Interviewer: What is the target?

Designer: An ESAT-6-like protein from Eubacteriales, possibly just one domain of it. The binder is a nanobody of 122 residues.

Interviewer: Here are the starting sequences.

Target: MADSIKISTQVLLDTATKVRNCNTNMDAKLQDIMKTMKDLDATWKSDAATAIIANMNALQPEFERYKTIVESYAKFLEKSAQSYEQTEQSVQTYADQFK

Nanobody: QVQLQESGGGLVQAGGSLRLSCAAAGRGFILLMMGWFRQAPGKEREFVGTMFWLIGLTYYADSVKGRFIISRDNAKNTVYLQMNSLKPEDTAVYYCAAKVLDVDTVRLVAYWGQGTQVTVSS

A model of the two together, with the target as the first chain:
Amino acid sequence: MADSIKISTQVLLDTATKVRNCNTNMDAKLQDIMKTMKDLDATWKSDAATAIIANMNALQPEFERYKTIVESYAKFLEKSAQSYEQTEQSVQTYADQFK
Amino acid sequence: QVQLQESGGGLVQAGGSLRLSCAAAGRGFILLMMGWFRQAPGKEREFVGTMFWLIGLTYYADSVKGRFIISRDNAKNTVYLQMNSLKPEDTAVYYCAAKVLDVDTVRLVAYWGQGTQVTVSS
């Protein structure tokens, strides 16, 4: 019983890691896009490149909010598993999530 | 806002089975967990079981383990409680609960249903 629950909480931790890795990869790709557009604007000045960079900058707050949402989900999974480990490994820990 | 609607309660003889459903309706949330609680007359509300929504992991109270099964329909945001080998001691109002992430405020919020009566006659 305890071993089965411990294996199950490892799935929560593994999922949290995967979710965070996706978040990191998305952020890295967005940063690469921004750098590429800025490099293009520096070498080939055009109204189109300038407009794209301005639009990307205007969307930056929404990208940050998305990253925060994904991190909050990962933190929930991680804390749920860690709280179980720290609170005598009782399923009451998961019941308390609804309080 | 999330609205939880339980259904499926009723009267059943001991040894019988009953399936409860709970649908989570609304917009702007990510479902993290759904669970079931029950409250018998004169008793404190008691945990029955829960499911971590996306990955399907379930946990049960000892009193129902092996007799009750939680399942879900992801497309309908609906959790089910299959109750088998029912005993008079299972008589209670059964409540659905959900833990969600509100996508607008980025806060964790718990919601509860209105409850559905399950009565197990001897």

Where is the site?

Designer: On a mostly helical surface comprising target residues 7 to 19, 65 to 84 and 91 to 98. Numbering is sequential along each chain, with no antibody scheme. All structures and effects here are computed, by comparing modelled interfaces, and none is measured.

Interviewer: What does Phe52→Trp/Leu57→Arg/Asp104→Asn do to the nanobody?

Designer: In CDR2, Phe52 sits against target Leu12, Phe76, Ser80 and Tyr94, and Leu57 against Ser8, Val11 and Leu12. Asp104 in CDR3 grazes target Arg65. The design is predicted to destabilize the complex greatly, and no reliable pose emerges. Extra bulk or charge may disturb this largely nonpolar patch.

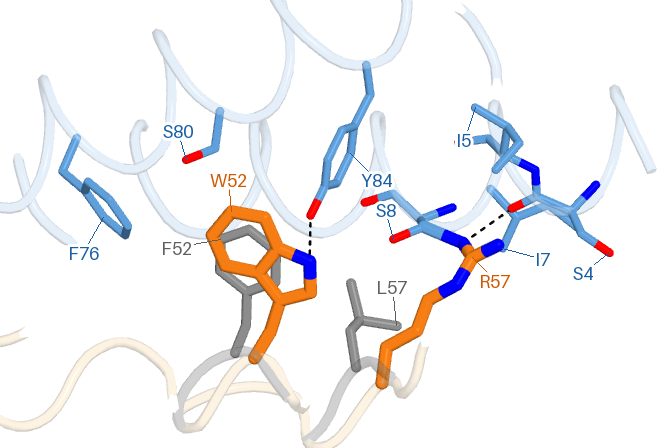
Phe52→Trp and Leu57→Arg near target Ser8, Phe76 and Ser80, with old side chains gray, new ones orange and target residues blue. Only one of the repeated predictions is pictured each time, with dashes for its possible hydrogen bonds; the description keeps to bonds found in a majority of the models.

Interviewer: And Leu32→Arg/Phe52→Tyr/Leu108→Tyr?

Designer: Leu32 in CDR1 rests on target Tyr73 and Phe76, while Phe52 and, faintly, Leu108 also reach Phe76. This is computed to be very unfavorable, leaving the placement uncertain. All three add polar groups around one aromatic ring, which may be costly.

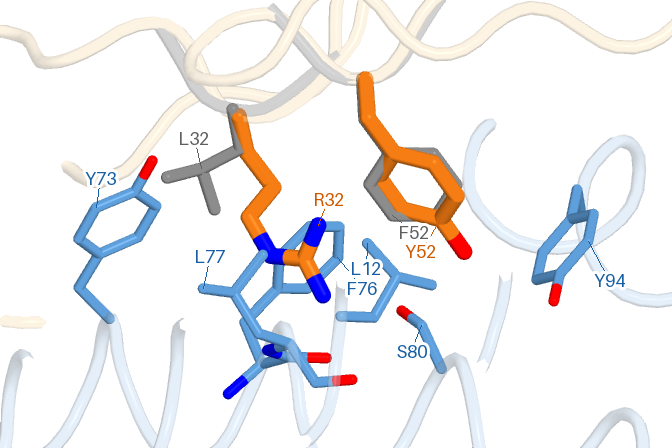
Phe52→Tyr and Leu32→Arg overlaid on the baseline pose, by target Tyr73, Phe76 and Tyr94.

Interviewer: What about Leu32→Phe/Leu57→Phe/Tyr59→Asn?

Designer: Besides those two leucines, this replaces Tyr59, which lies on target Val91 and Tyr94. It is predicted to be harmless but no advance, so the baseline stays. Phe32 adds target Ser72, Phe57 keeps only Ser8, and Asn59 hydrogen-bonds to Ser8 while retaining Tyr94. Gains and losses may cancel.

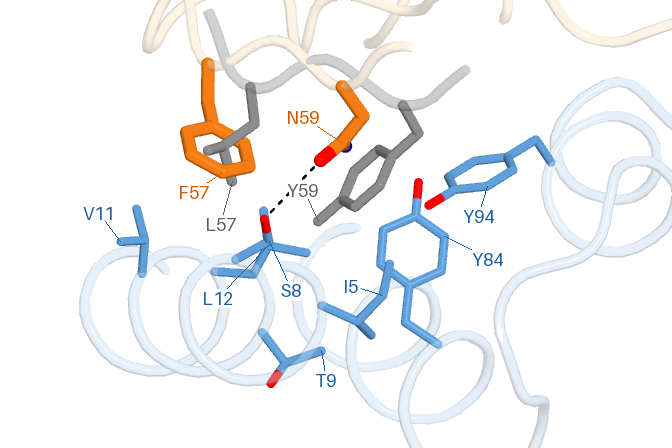
Tyr59→Asn and Leu57→Phe near target Ser8, Leu12 and Tyr94.

Interviewer: How does Phe52→Lys/Leu57→Ile/Val103→Phe fare?

Designer: Phe52 and Leu57 share target Leu12, and Val103's backbone hydrogen-bonds to target Arg65. The combination is predicted to be very harmful, with no dependable docking. Burying lysine's charge is one plausible cause.

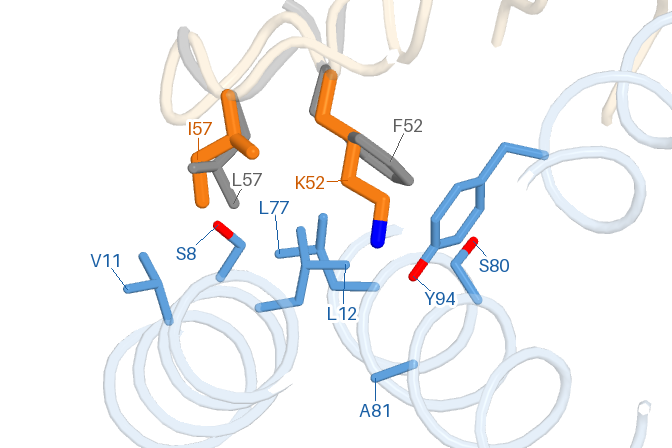
Phe52→Lys and Leu57→Ile overlaid on the baseline pose, by target Val11, Leu12 and Tyr94.

Interviewer: And Ile55→Thr/Leu57→Tyr/Ala98→Pro?

Designer: Ile55 touches target Leu12 and Thr15, next to Leu57's patch, and the nanobody's Ala98 just brushes target Phe98. These are computed to be highly unfavorable together, and the pose is unresolved. Proline might distort the base of CDR3, but no single substitution can be blamed.

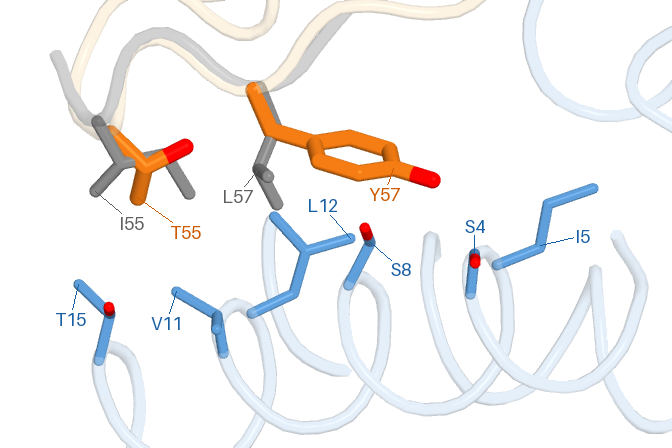
Ile55→Thr and Leu57→Tyr overlaid on the baseline pose, by target Val11, Leu12 and Thr15.

Interviewer: What happens with Leu32→Val/Phe52→Tyr/Leu54→Pro?

Designer: Leu32 and Leu54 both lean on target Tyr73, and Phe52 on Phe76. The design is predicted to destabilize the complex severely, without a credible pose. Shorter side chains could uncover Tyr73, or the added hydroxyl could fit poorly.

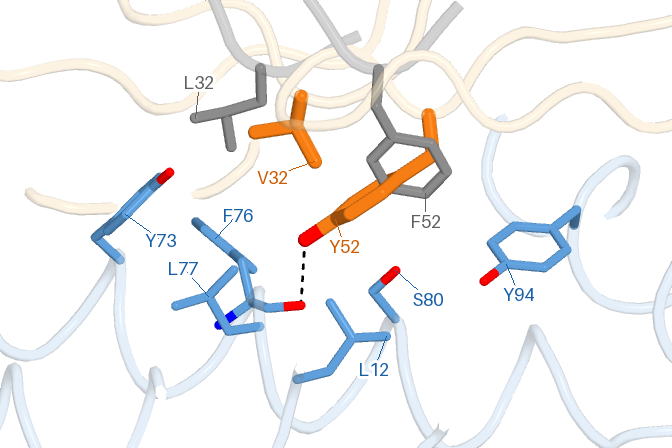
Phe52→Tyr and Leu32→Val near target Tyr73, Phe76 and Tyr94.

Interviewer: And Ile55→Val/Val103→Pro/Thr105→Tyr?

Designer: Ile55 covers target Leu12 and Thr15, Val103 bonds to Arg65, and Thr105 has no consistent partner. This is predicted to be very harmful. There is no trustworthy pose to explain why, though proline could reshape CDR3.

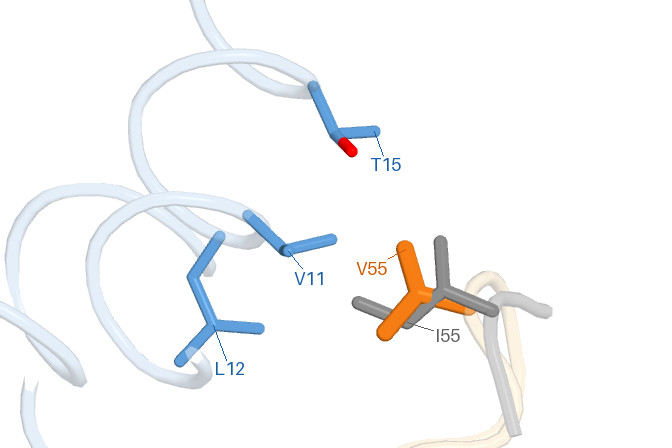
Ile55→Val overlaid on the baseline pose, by target Val11, Leu12 and Thr15.

Interviewer: What about Phe52→Tyr/Tyr59→Phe/Lys99→Ile?

Designer: Phe52 and Tyr59 both meet target Tyr94. Lys99 lies along target Phe76, Gln97 and Phe98, hydrogen-bonding to the Gln97 backbone. The set is computed to be strongly unfavorable, with no settled pose. Isoleucine cannot supply that side-chain bond, and tyrosine at 52 is again a suspect.

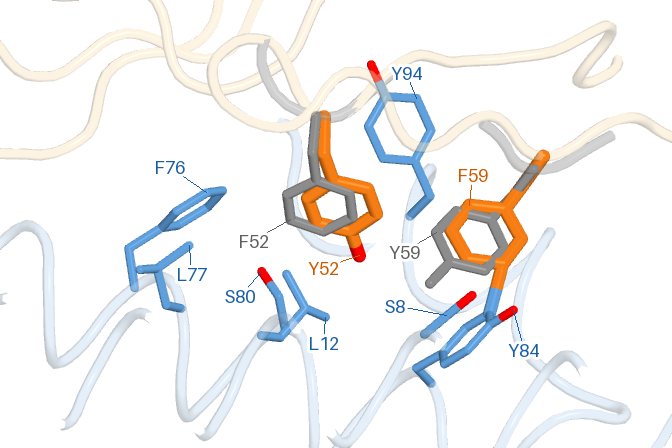
Phe52→Tyr and Tyr59→Phe near target Leu12, Phe76 and Tyr94.

Interviewer: What does Phe52→Val do alone?

Designer: It removes the ring among target Leu12, Phe76, Ser80 and Tyr94. That is predicted to destabilize the complex greatly, and the docking becomes uncertain. Valine is hydrophobic but probably too short to bridge these separate stretches of helix.

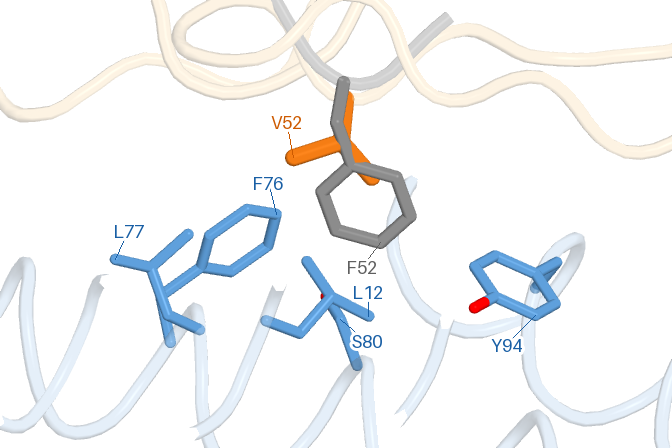
Phe52→Val amid target Leu12, Phe76, Ser80 and Tyr94.

Interviewer: And Phe52→Met?

Designer: The same ring gives way to a long, flexible chain. This too is predicted to be very harmful, with no convincing pose. The pocket seems to need phenylalanine's flat, rigid shape as well as its nonpolar character.

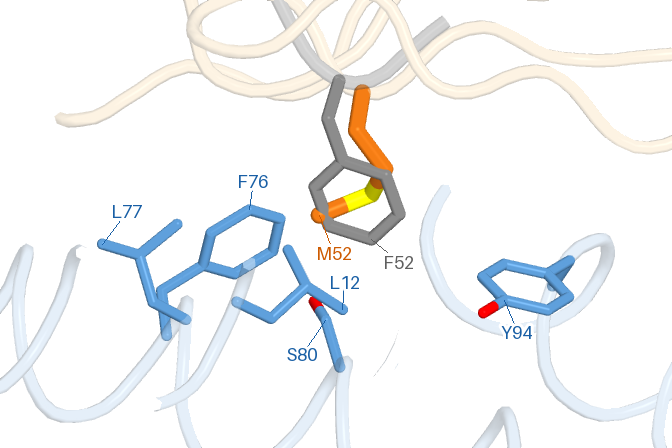
Phe52→Met amid target Leu12, Phe76, Ser80 and Tyr94.

Interviewer: How about Ile55→Tyr?

Designer: Isoleucine here contacts target Leu12 and Thr15. Replacing it is computed to be unfavorable. Tyr55 reaches target Val11 and hydrogen-bonds to Thr15, and Leu54 gains target Leu77. But Tyr55 and Phe52 both lack contact with Leu12, and Lys99 loses Phe76. The larger ring may displace packing worth more than its new bond.

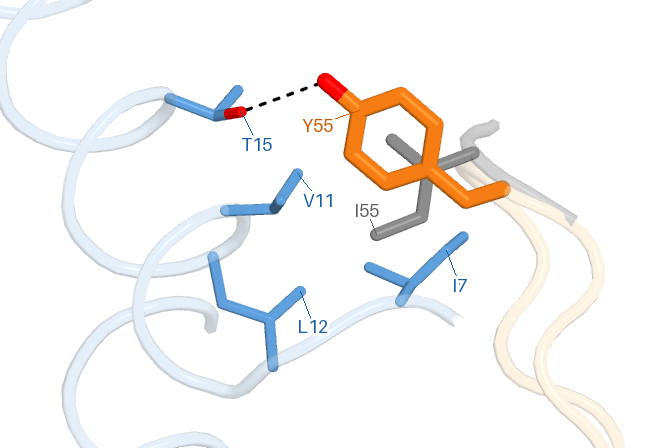
Ile55→Tyr near target Val11, Leu12 and Thr15.

Interviewer: And Ile55→Leu?

Designer: This moves the branch point of the side chain facing target Leu12 and Thr15. It is predicted to be severely harmful, and no firm pose results. Branching close to the backbone may matter here, though contacts cannot explain so large an effect.

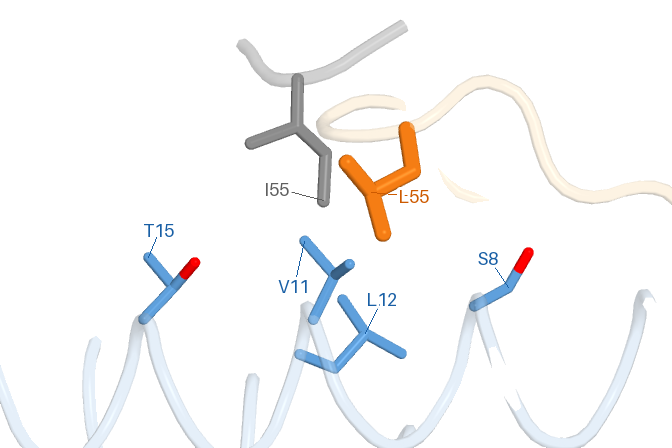
Ile55→Leu near target Val11, Leu12 and Thr15.

Interviewer: What about Gly35→Leu?

Designer: Gly35 in CDR1 hardly reaches target Phe98. Leucine there is predicted to destabilize the complex greatly, leaving no reliable arrangement. It probably takes space that the target's ring needs.

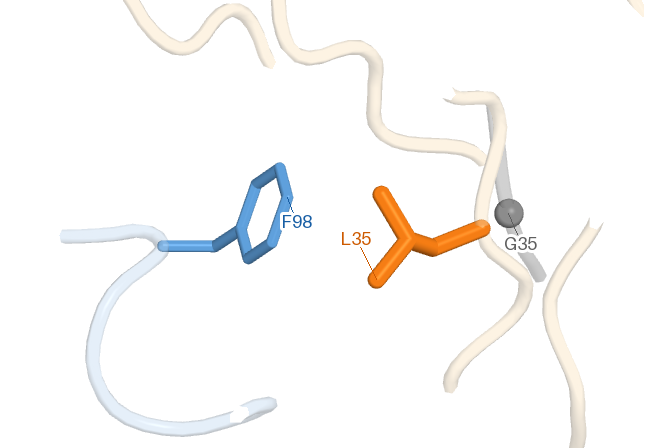
Gly35→Leu beside target Phe98.

Interviewer: And Tyr59→Ile?

Designer: The tyrosine lies against target Val91 and Tyr94. Isoleucine is predicted to stabilize the complex, and this becomes the baseline. It keeps both contacts, while Leu31 gains a backbone hydrogen bond to target Tyr73. A compact nonpolar side chain may let the nanobody seat better.

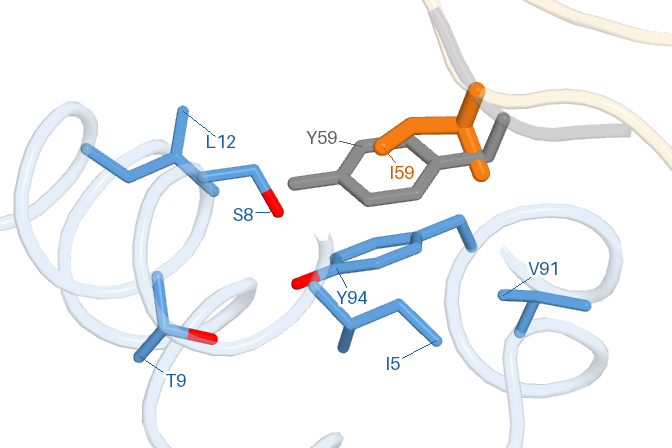
Tyr59→Ile near target Val91 and Tyr94.

Interviewer: From there, what does Leu31→Ile/Gly35→Leu/Phe52→His do?

Designer: Leu31 makes that backbone bond, Gly35 borders target Phe98, and Phe52's pocket now includes target Leu77. The design is computed to be very unfavorable, with its pose in doubt. Leucine at 35 is already predicted to be harmful alone, and histidine may be too polar for the pocket.

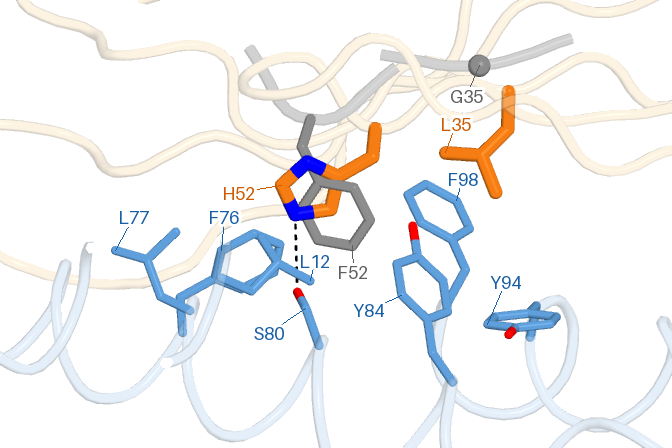
Phe52→His and Gly35→Leu near target Phe76, Tyr94 and Phe98.

Interviewer: And Leu31→Phe/Met33→Gln/Val106→Gly?

Designer: Leu31 bonds to target Tyr73, Met33 spans Phe76, Gln97 and Phe98, and Val106 covers Thr68 and Ile69. Changing them is predicted to be very harmful. Phe31 finds no lasting partner, Gln33 keeps only the two phenylalanines, and Gly106 merely skims target Ser72. Thr50 also loses target Phe98, and Lys99 its packing on Gln97. The interface apparently thins in several places at once.

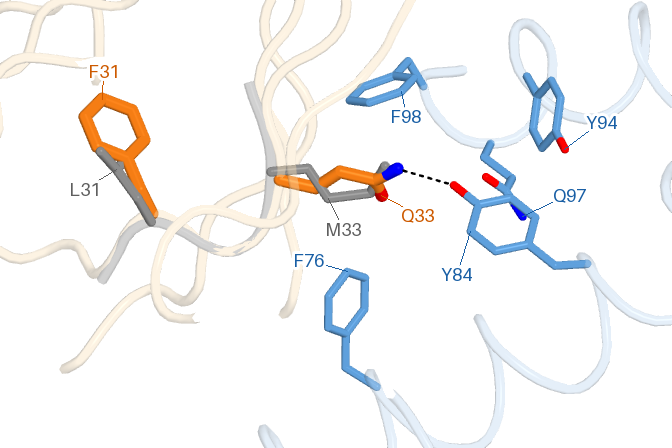
Met33→Gln and Leu31→Phe, with target Phe76, Gln97 and Phe98.

Interviewer: What about Gly35→Ala/Thr50→Pro/Ile55→Thr?

Designer: Gly35 scarcely meets target Phe98, Thr50 rests against it, and Ile55 now touches only target Thr15. The trio is computed to be favorable and becomes the baseline. Ala35 packs against Phe98, Pro50 against Tyr94, and Thr55 against Val11, Leu12 and Thr15. The nanobody's Phe47, Leu54 and Leu57 gain target Tyr94, Thr15 and Val11 respectively, while Ile59 loses Tyr94, Lys99 loses Phe76 and Leu101 loses Ile69.

Alanine may fill a gap too small for leucine, and threonine keeps isoleucine's branching in less space. Still, none earns the credit alone, and Ile55→Thr also appears in an earlier, unfavorable combination.

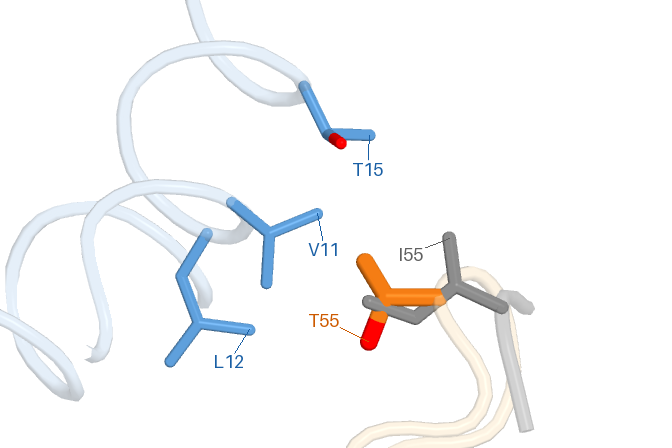
Ile55→Thr beside target Val11, Leu12 and Thr15.

Interviewer: How does Phe52→Lys/Thr55→Val/Ile59→Tyr compare?

Designer: Phe52 occupies its pocket, Thr55 meets target Val11, Leu12 and Thr15, and Ile59 now touches Ile7, Tyr84 and Val91. The design is predicted to destabilize the complex sharply, with no clear pose. It puts a charge in the pocket and reverses a favorable substitution at 59, either of which could contribute.

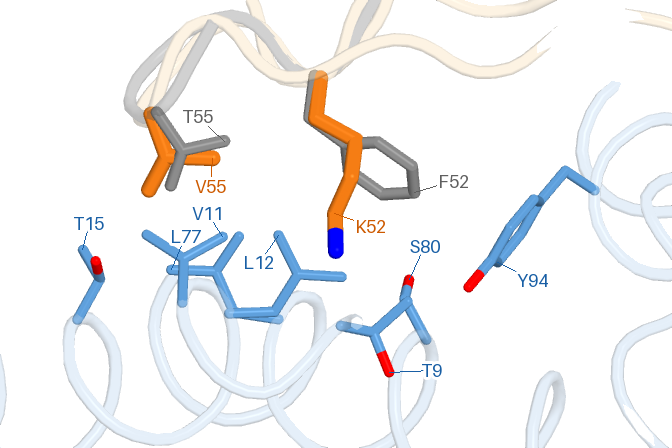
Phe52→Lys and Thr55→Val overlaid on the baseline pose, by target Leu12, Thr15 and Tyr94.

Interviewer: And Ala97→Leu?

Designer: Ala97, at the base of CDR3, sits against target Phe98. Enlarging it is computed to be strongly unfavorable. Leu97 still touches Phe98, but Ala35 loses that ring, Met33 loses target Gln97 and Pro50 loses Tyr94. Ile59 gains target Ser8 and Lys99 regains Phe76, apparently too little to compensate. The added bulk probably nudges the target's end out of place.

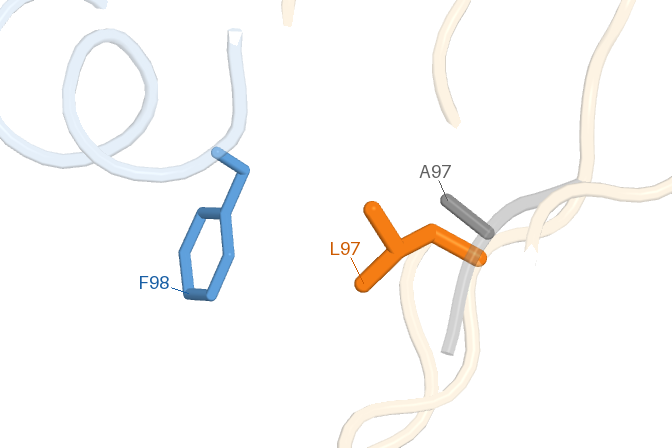
Ala97→Leu beside target Phe98.

Interviewer: Which design comes out best overall?

Designer: The one carrying Gly35→Ala/Thr50→Pro/Ile55→Thr/Tyr59→Ile. It is predicted to stabilize the complex greatly relative to the start, although confidence in its interface is only moderate.

Its sequence: QVQLQESGGGLVQAGGSLRLSCAAAGRGFILLMMAWFRQAPGKEREFVGPMFWLTGLTIYADSVKGRFIISRDNAKNTVYLQMNSLKPEDTAVYYCAAKVLDVDTVRLVAYWGQGTQVTVSS

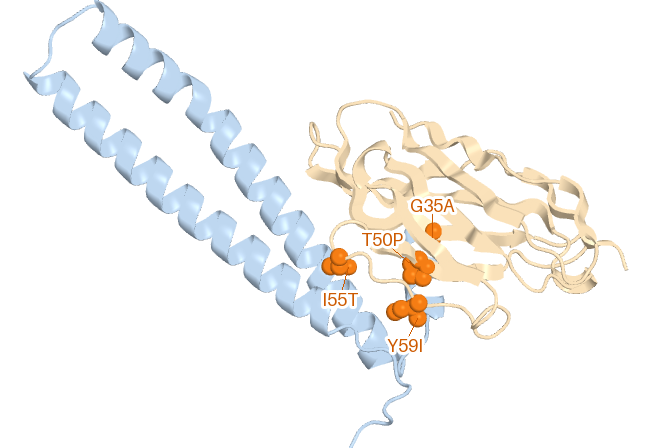
The whole final complex, with the target pale blue, the nanobody pale orange and side chains that differ from the start as orange spheres.

Interviewer: What does this target want from a binder?

Designer: The predictions favor close, mostly nonpolar packing. Phenylalanine at nanobody position 52 fills the pocket of target Leu12, Phe76, Ser80 and Tyr94, and every design replacing it is computed to be very unfavorable. Target Phe98 is enclosed by the nanobody's Met33, Phe37, Lys99 and Trp112, with small alanines at 35, 97 and 110. Compact branched residues appear to suit 55 and 59, with proline at 50 accepted alongside Ala35 and Thr55.

Leu32 and Leu54 cover target Tyr73, Val106 covers Thr68 and Ile69, and Lys99 hydrogen-bonds to the target's Gln97 backbone. These look worth keeping, though they are changed only in combinations. The predictions argue against leucine at 35 or 97, leucine or tyrosine at 55, and giving up the phenyl ring at 52.